Refining a minibinder against a TrmB-family protein

The binder covered a mostly helical surface of its target, a transcription regulator TrmB N-terminal domain-containing protein from Natrialbaceae. One target helix offered a nonpolar patch of methionine, alanine and leucine. Around it lay threonines, a glutamine, a serine and several charged side chains, including an arginine on a neighbouring strand.

The target sequence was: MLSETQQRSPTEIDPLPPELESSQGKLVYLFLESTGGATVTDLHRSLGMQKMAILSVLEALSAQGLVERTGTEYAPVAAN

The starting binder, 82 residues long, was: SNLSEEDIETIVIIIIYFDVRVEEPSDLMRRFNRVLNKILTPEELQEVFKLSDELYEKYKNEDPEKVLKLYDDFIEKFEFAN

Modelled complex:
Amino acid sequence: MLSETQQRSPTEIDPLPPELESSQGKLVYLFLESTGGATVTDLHRSLGMQKMAILSVLEALSAQGLVERTGTEYAPVAAN
Amino acid sequence: SNLSEEDIETIVIIIIYFDVRVEEPSDLMRRFNRVLNKILTPEELQEVFKLSDELYEKYKNEDPEKVLKLYDDFIEKFEFAN
Repeated sequence: MLSETQQRSPTEIDPLPPELESSQGKLVYLFLESTGGATVTDLHRSLGMQKMAILSVLEALSAQGLVERTGTEYAPVAAN
Repeated sequence: SNLSEEDIETIVIIIIYFDVRVEEPSDLMRRFNRVLNKILTPEELQEVFKLSDELYEKYKNEDPEKVLKLYDDFIEKFEFAN
């Protein structure tokens, strides 16, 4: 699925998935991209979102192959 | 969805409990999230999160034993419904 390449994700997303089109989904994804990864606690403290809302967004992004979880940390999936 | 007002209130209480008491997601939190996503549309999820913000002060100090009972009853009712 993921490989080092000049191309982006394994899926061309245009238009974005519904979770990415929400303001919260975009905010979480952009934060993860800018930081290289974060925990739910990091996101809660930085973005002021409820932890369950953050978890829902992260699980949706993970299901779409856009983020991955290692232990407690979520990070954007490396360029595909 | 076929959720009663009592069911919605239960969801709100549990959301607030996790936000107040759980530092990082636990298995209980992930299980609850899976059930919510099964039974609620994205729009309904937004509404319950909005409601949980509005009712935060009302429920932030709810008795943990009461909340865990509500959680168990909710999971039993909805996890394998359908």

All structures and shifts in binding described here came from computation, not measurement.

In the starting model, binder Ile15 and Phe18 of helix 1, Met29, Phe32 and Asn33 of helix 2, and Phe49 of helix 3 surrounded target Met52. Binder Asp19 and the loop from Val22 to Pro25 ran past target Lys51, Thr39, Val40 and Thr41. At each step, a script made changes to the baseline, meaning the best design so far, and a variant replaced it only by ranking better.

Step 1, Ser52Ala, ranked about level with the baseline and was not kept. In binder helix 3, the serine had hydrogen-bonded to target Gln50. Alanine has no hydroxyl and only grazed that residue, although binder Phe49 gained a backbone hydrogen bond to it. The serine's bond appeared dispensable, or was offset by small adjustments elsewhere.

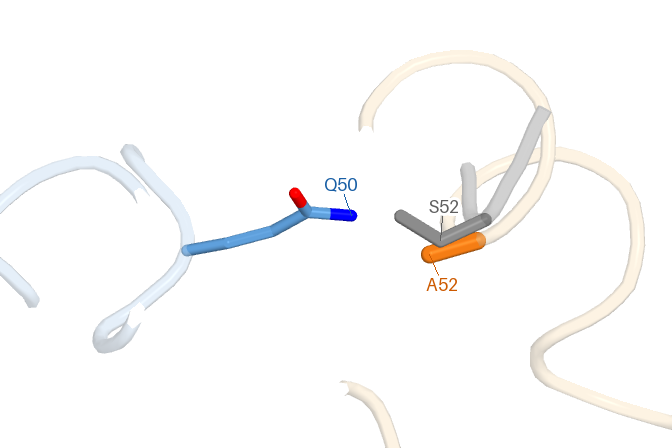
Ser52Ala beside target Gln50, with the old side chain gray, the new one orange and the target residue blue. Only one of the repeated predictions is pictured each time, with dashes for its possible hydrogen bonds; only those that persist from model to model count as bonds in the text.

Step 2, Asp53Tyr, left predicted affinity essentially unchanged, so the baseline stayed. This helix 3 aspartate had also hydrogen-bonded to target Gln50, which the tyrosine hardly reached. Exposed hydrogen bonds often contribute little because water can replace them, and that may have applied here.

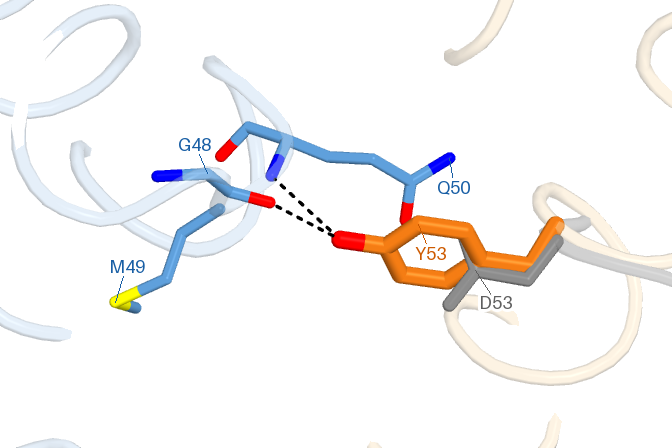
Asp53Tyr with target Gly48, Met49 and Gln50.

Step 3, Pro25Ala/Phe49Leu, scored far below the baseline. The binder's loop proline had rested against target Val40 and Leu55, and its Phe49 against target Met52 and Ala53. The variant could not be placed reliably, leaving its contacts unknown. Both replacements offer less nonpolar surface, and alanine also frees the backbone, so either could have been responsible.

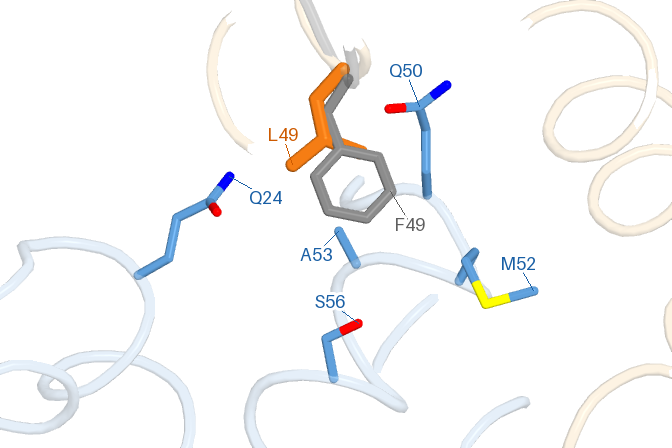
Phe49Leu laid onto the earlier pose, near target Gln50, Met52, Ala53 and Ser56.

Step 4, Phe18Gly/Phe32Tyr, was predicted to be very damaging. Both binder rings had leaned on target Met52, and no dependable complex emerged after the changes. Glycine removes a side chain and tends to destabilize helices, while tyrosine brings a hydroxyl that is costly to bury. Their effects could not be separated.

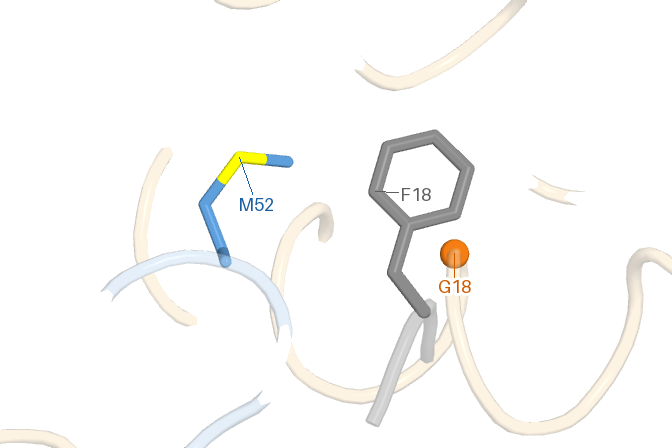
Phe18Gly laid onto the earlier pose, beside target Met52.

Step 5, Asp19Glu, sharply decreased predicted affinity. From binder helix 1, the aspartate had lain against target Gln50 and formed hydrogen bonds with target Lys51, involving the backbone of each residue. With glutamate, the binder's placement became uncertain. Since the charge was preserved, length was the likely problem: a bond to backbone demands precise geometry, which one extra methylene can spoil.

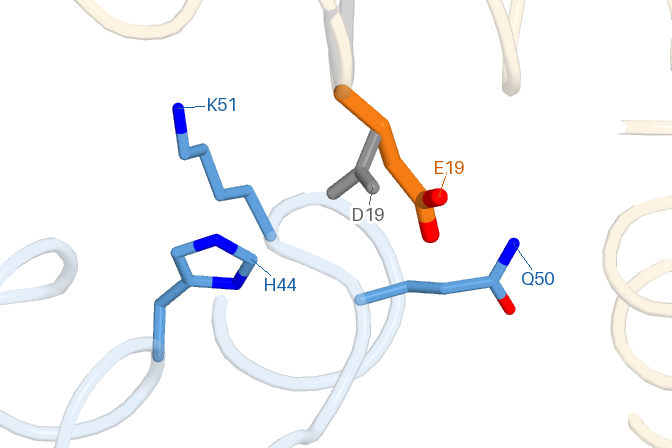
Asp19Glu laid onto the earlier pose, with target His44, Gln50 and Lys51.

Step 6, Arg30Asn, ranked worse than the baseline. The arginine, in binder helix 2, had sat close to target Arg69, so removing its positive charge might have seemed helpful. Yet asparagine only brushed target Leu55, and binder Asn33 lost its hydrogen bond to target Ser56. Relieving repulsion was apparently not enough when the replacement was short and polar.

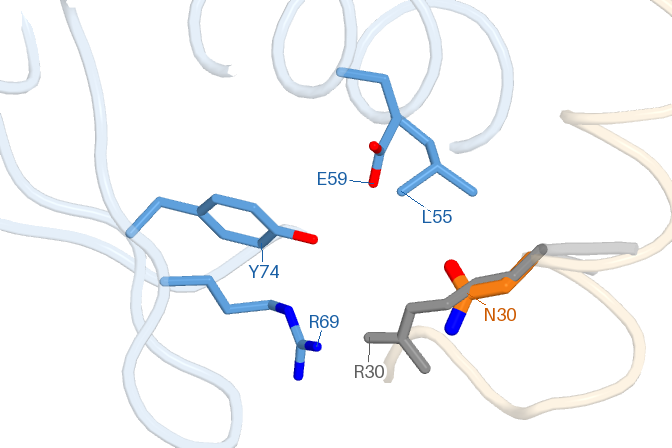
Arg30Asn with target Leu55, Glu59, Arg69 and Tyr74.

In step 7, Glu24Lys/Phe49Met was predicted to bind much more weakly. Glu24 in the binder loop had hydrogen-bonded to target Thr39 and Thr41, including the latter's backbone, while binder Phe49 had covered target Met52 and Ala53. No trustworthy arrangement was found for the variant. Lysine cannot accept hydrogen bonds as a carboxylate does, and methionine lacks a flat ring, making both plausible causes.

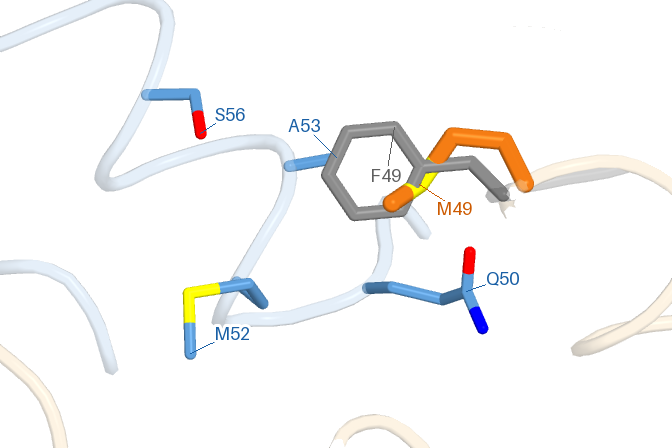
Phe49Met laid onto the earlier pose, with target Gln50, Met52, Ala53 and Ser56.

Step 8, Glu24His/Asp53Glu, scored below the baseline. Binder His24 lost the glutamate's bonds to the target threonines and made only glancing contact with Thr41. Binder Glu53 likewise lost the bond to target Gln50. Because losing that bond had been tolerated in step 2, the loop change was the likelier cause, though it was not tested alone.

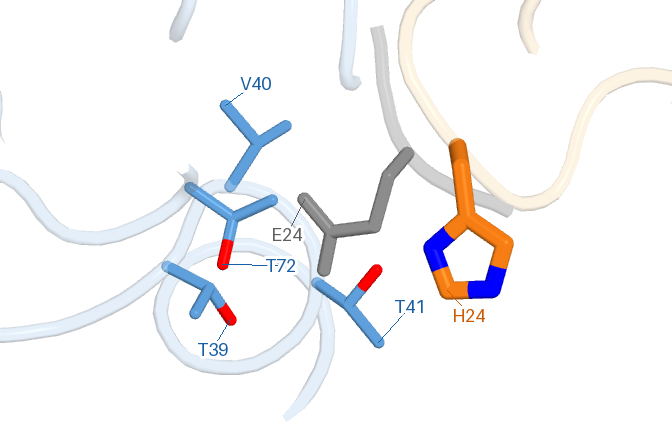
Glu24His with target Thr39, Val40, Thr41 and Thr72.

Step 9, Asp19Glu/Asn37Thr, ranked far worse. Asn37 of binder helix 2 had only skimmed target Ser56, whereas binder Asp19 had bonded to target Lys51. The variant's position on the target was unresolved. Asp19Glu alone had done much the same, so this result said little about threonine.

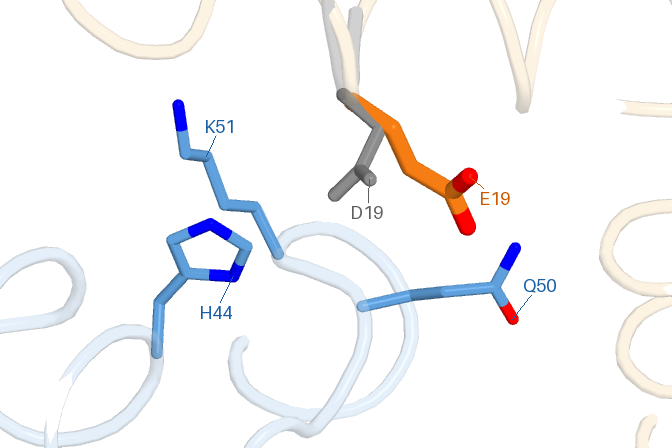
Asp19Glu overlaid on the earlier pose, near target His44, Gln50 and Lys51.

With Asp72Glu in step 10, predicted affinity decreased steeply. The aspartate, in binder helix 4, had made no lasting contact with the target, yet the variant yielded no reliable complex. The contacts did not explain this result.

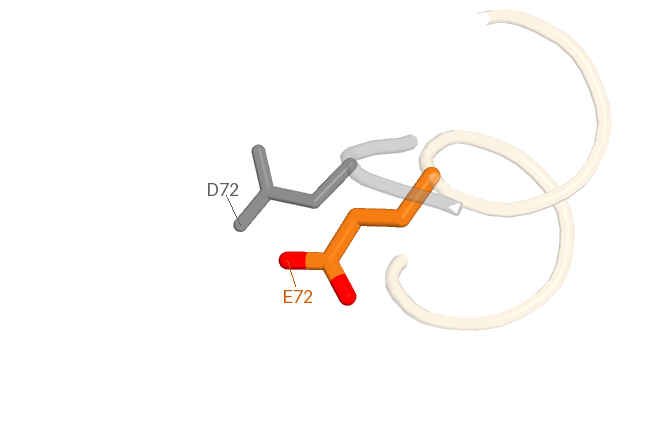
Asp72Glu, with no target residue close enough to draw.

Step 11, Arg30Asn/Phe49Leu, scored far below the baseline, which was still the starting design. The changes removed the binder's charge near target Arg69 and its ring over target Met52 and Ala53, and the new contacts could not be established. Arg30Asn alone had cost less, suggesting that leucine at binder position 49 added to the damage.

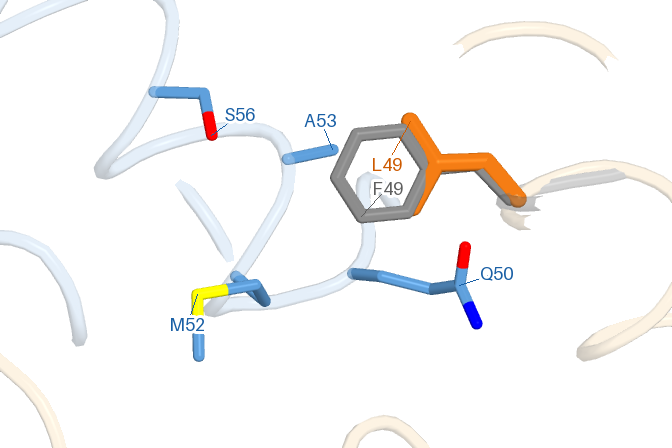
Phe49Leu overlaid on the earlier pose, with target Gln50, Met52, Ala53 and Ser56.

Step 12, Arg30Phe/Asn37His, increased predicted affinity and became the baseline. Where arginine had faced a like charge, binder Phe30 lay against target Leu55, Glu59 and Arg69. An aromatic ring suits such a site because it can cover both a leucine and the carbon stems of charged residues. Further along helix 2, His37 hydrogen-bonded to target Ser56, which asparagine had scarcely reached, while binder Asn33 gave up its own bond to that serine. Either change, or both, could have supplied the gain.

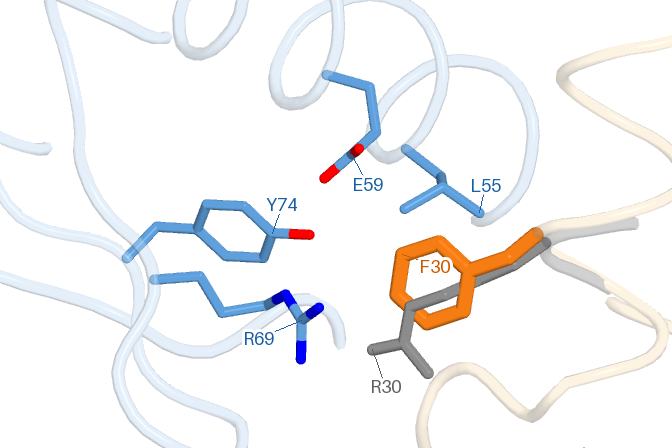
Arg30Phe with target Leu55, Glu59, Arg69 and Tyr74.

Step 13, Glu43Lys, was predicted to be tolerated, ranking about the same, and was not carried forward. Neither side chain at this position in binder helix 3 engaged the target consistently, which probably explained why reversing the charge mattered so little.

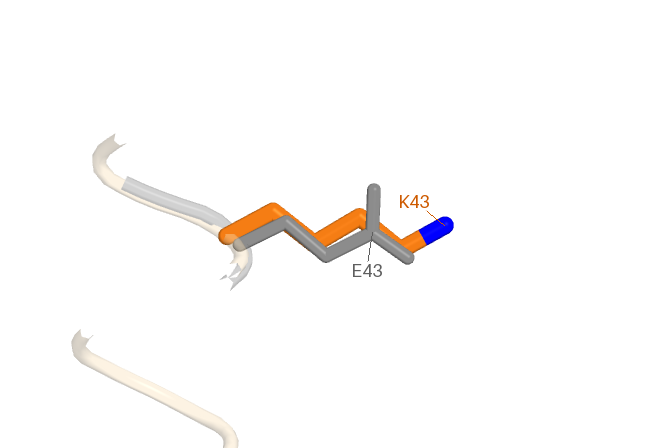
Glu43Lys, with no target residue near enough to show.

Step 14, Phe30Met/Leu36Met, ranked far worse than the baseline. Binder Met30 still met target Leu55 and Arg69 but no longer Glu59, and binder Glu24 lost its bond to target Thr39. Position 36, also in binder helix 2, only grazed target Met52 before and after. Loss of the ring was a reasonable explanation, although Leu36Met might have disturbed the binder's own packing.

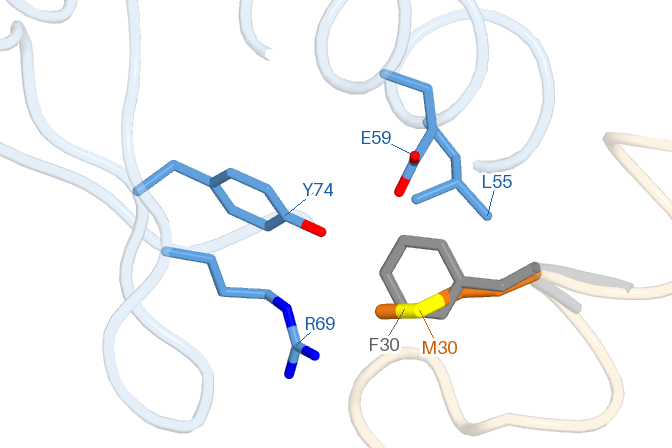
Phe30Met with target Leu55, Glu59, Arg69 and Tyr74, the old binder laid onto the new pose.

In step 15, Phe32Leu was predicted to bind more tightly, and the change joined the baseline. Leucine in binder helix 2 kept the contact that phenylalanine had made with target Met52, and binder Met29 regained a contact with target Lys51 lost in step 12. The smaller side chain may have let the helix settle more comfortably around the target methionine.

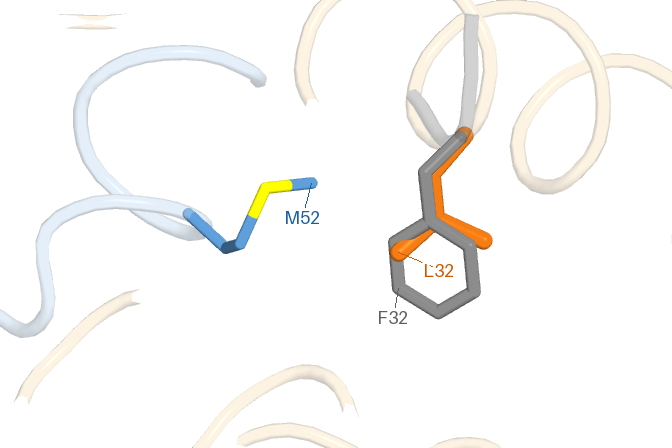
Phe32Leu beside target Met52.

Step 16, Phe30Leu/Lys66Glu, greatly decreased predicted affinity. Binder Leu30 reached target Leu55 but not Glu59 or Arg69. Binder Glu24 also lost its bond to target Thr39, and binder Met29 its contact with target Lys51. Position 66, in binder helix 4, had no persistent target contact in either form. As in step 14, the evidence pointed toward the missing ring without isolating it.

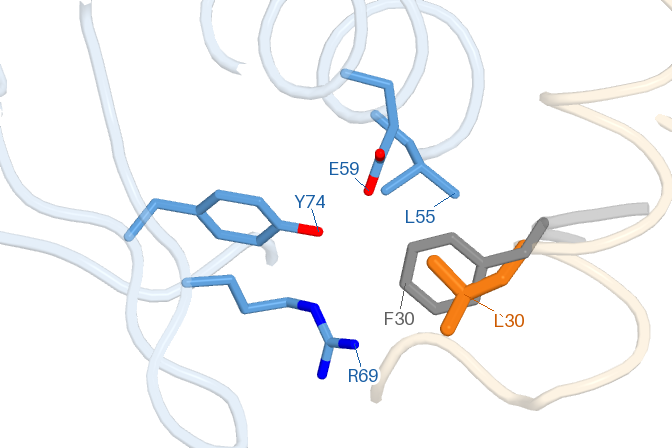
Phe30Leu with target Leu55, Glu59, Arg69 and Tyr74.

Step 17, Phe18Tyr/Glu24Phe, was predicted to be severely damaging. Binder Phe18 had adjoined target Met52, while binder Glu24 had bonded to target Thr39 and Thr41 and rested against Thr72. The variant had no convincing placement. Phenylalanine cannot make the glutamate's hydrogen bonds, and tyrosine's hydroxyl may have fitted poorly beside the methionine.

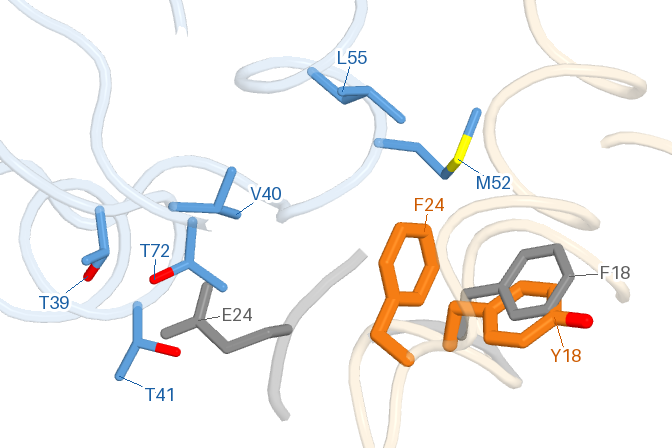
Phe18Tyr/Glu24Phe laid onto the earlier pose, near target Thr39, Thr41, Met52 and Thr72.

Step 18, Arg21Tyr/Ser26Asp, scored above the baseline, and both changes were kept. Neither binder position, 21 in helix 1 or 26 in the loop, held a regular target contact before or after. Nearby, however, binder Glu24 gained a hydrogen bond to the backbone of target Thr41, and binder Asn33 gained contact with target Leu55. The benefit may therefore have been indirect. Aspartate often stabilizes the start of a helix, for example, but neither change was tested alone.

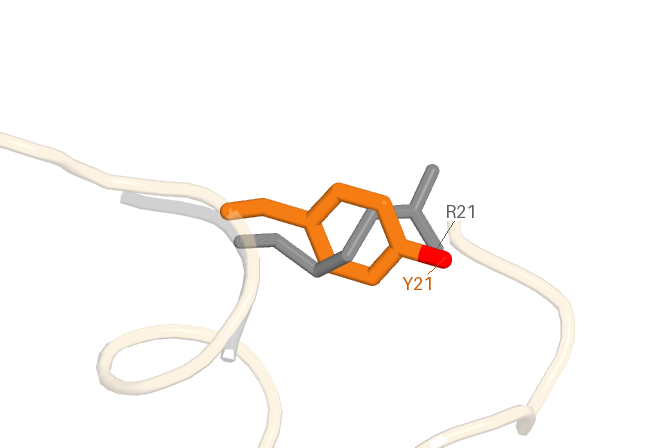
Arg21Tyr, with no target residue close enough to draw.

Step 19, Val22Trp, ranked far worse and was discarded. This binder loop residue hydrogen-bonded through its backbone to target Lys51 both before and after, so the contacts did not account for the loss. The bulky ring might have strained the loop.

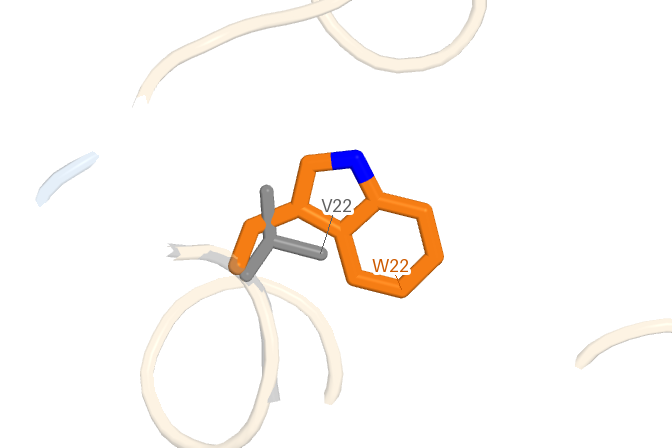
Val22Trp, with the old binder laid onto the new pose and no target residue near enough to show.

The best design overall came from step 18 and carried Arg21Tyr/Ser26Asp/Arg30Phe/Phe32Leu/Asn37His. It ranked far better than the start, and its interface was predicted with confidence.

Its sequence was: SNLSEEDIETIVIIIIYFDVYVEEPDDLMFRLNRVLHKILTPEELQEVFKLSDELYEKYKNEDPEKVLKLYDDFIEKFEFAN

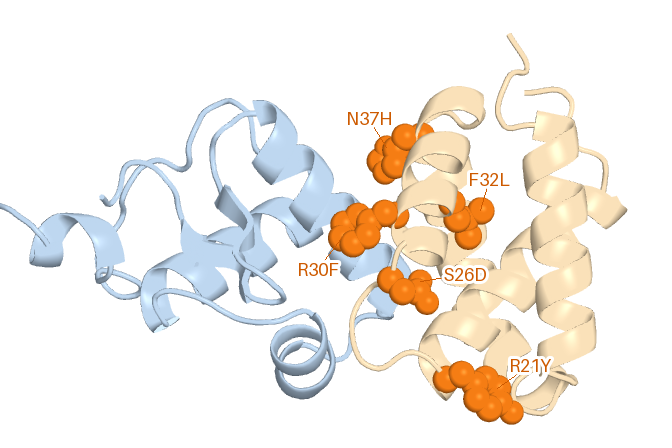
The whole final complex, with the target pale blue, the binder pale orange and the side chains that differ from the start as orange spheres.

The predictions favored a binder that enclosed target Met52 in nonpolar side chains, here Ile15, Phe18, Met29, Leu32 and Phe49. Fit seemed to matter more than size: leucine outranked phenylalanine at binder position 32, whereas every paired change that replaced Phe18 or Phe49 fared badly. Beside this core, the favored designs had an aromatic ring at binder position 30, spanning target Leu55, Glu59 and Arg69, together with a histidine at 37 bonding to target Ser56.

On the polar side, the predictions favored a short aspartate at binder position 19 for target Lys51, and a glutamate at 24 for target Thr39 and Thr41. These sat best with binder Val22 and Pro25 retained and the Tyr21/Asp26 pair added. The bonds from binder positions 52 and 53 to target Gln50 appeared individually expendable. The modelled outcomes argued against lengthening binder Asp19 or Asp72 and against placing tryptophan at 22. Mostly on the evidence of paired changes, they also argued against removing the carboxylate at 24 or using asparagine, methionine or leucine at 30.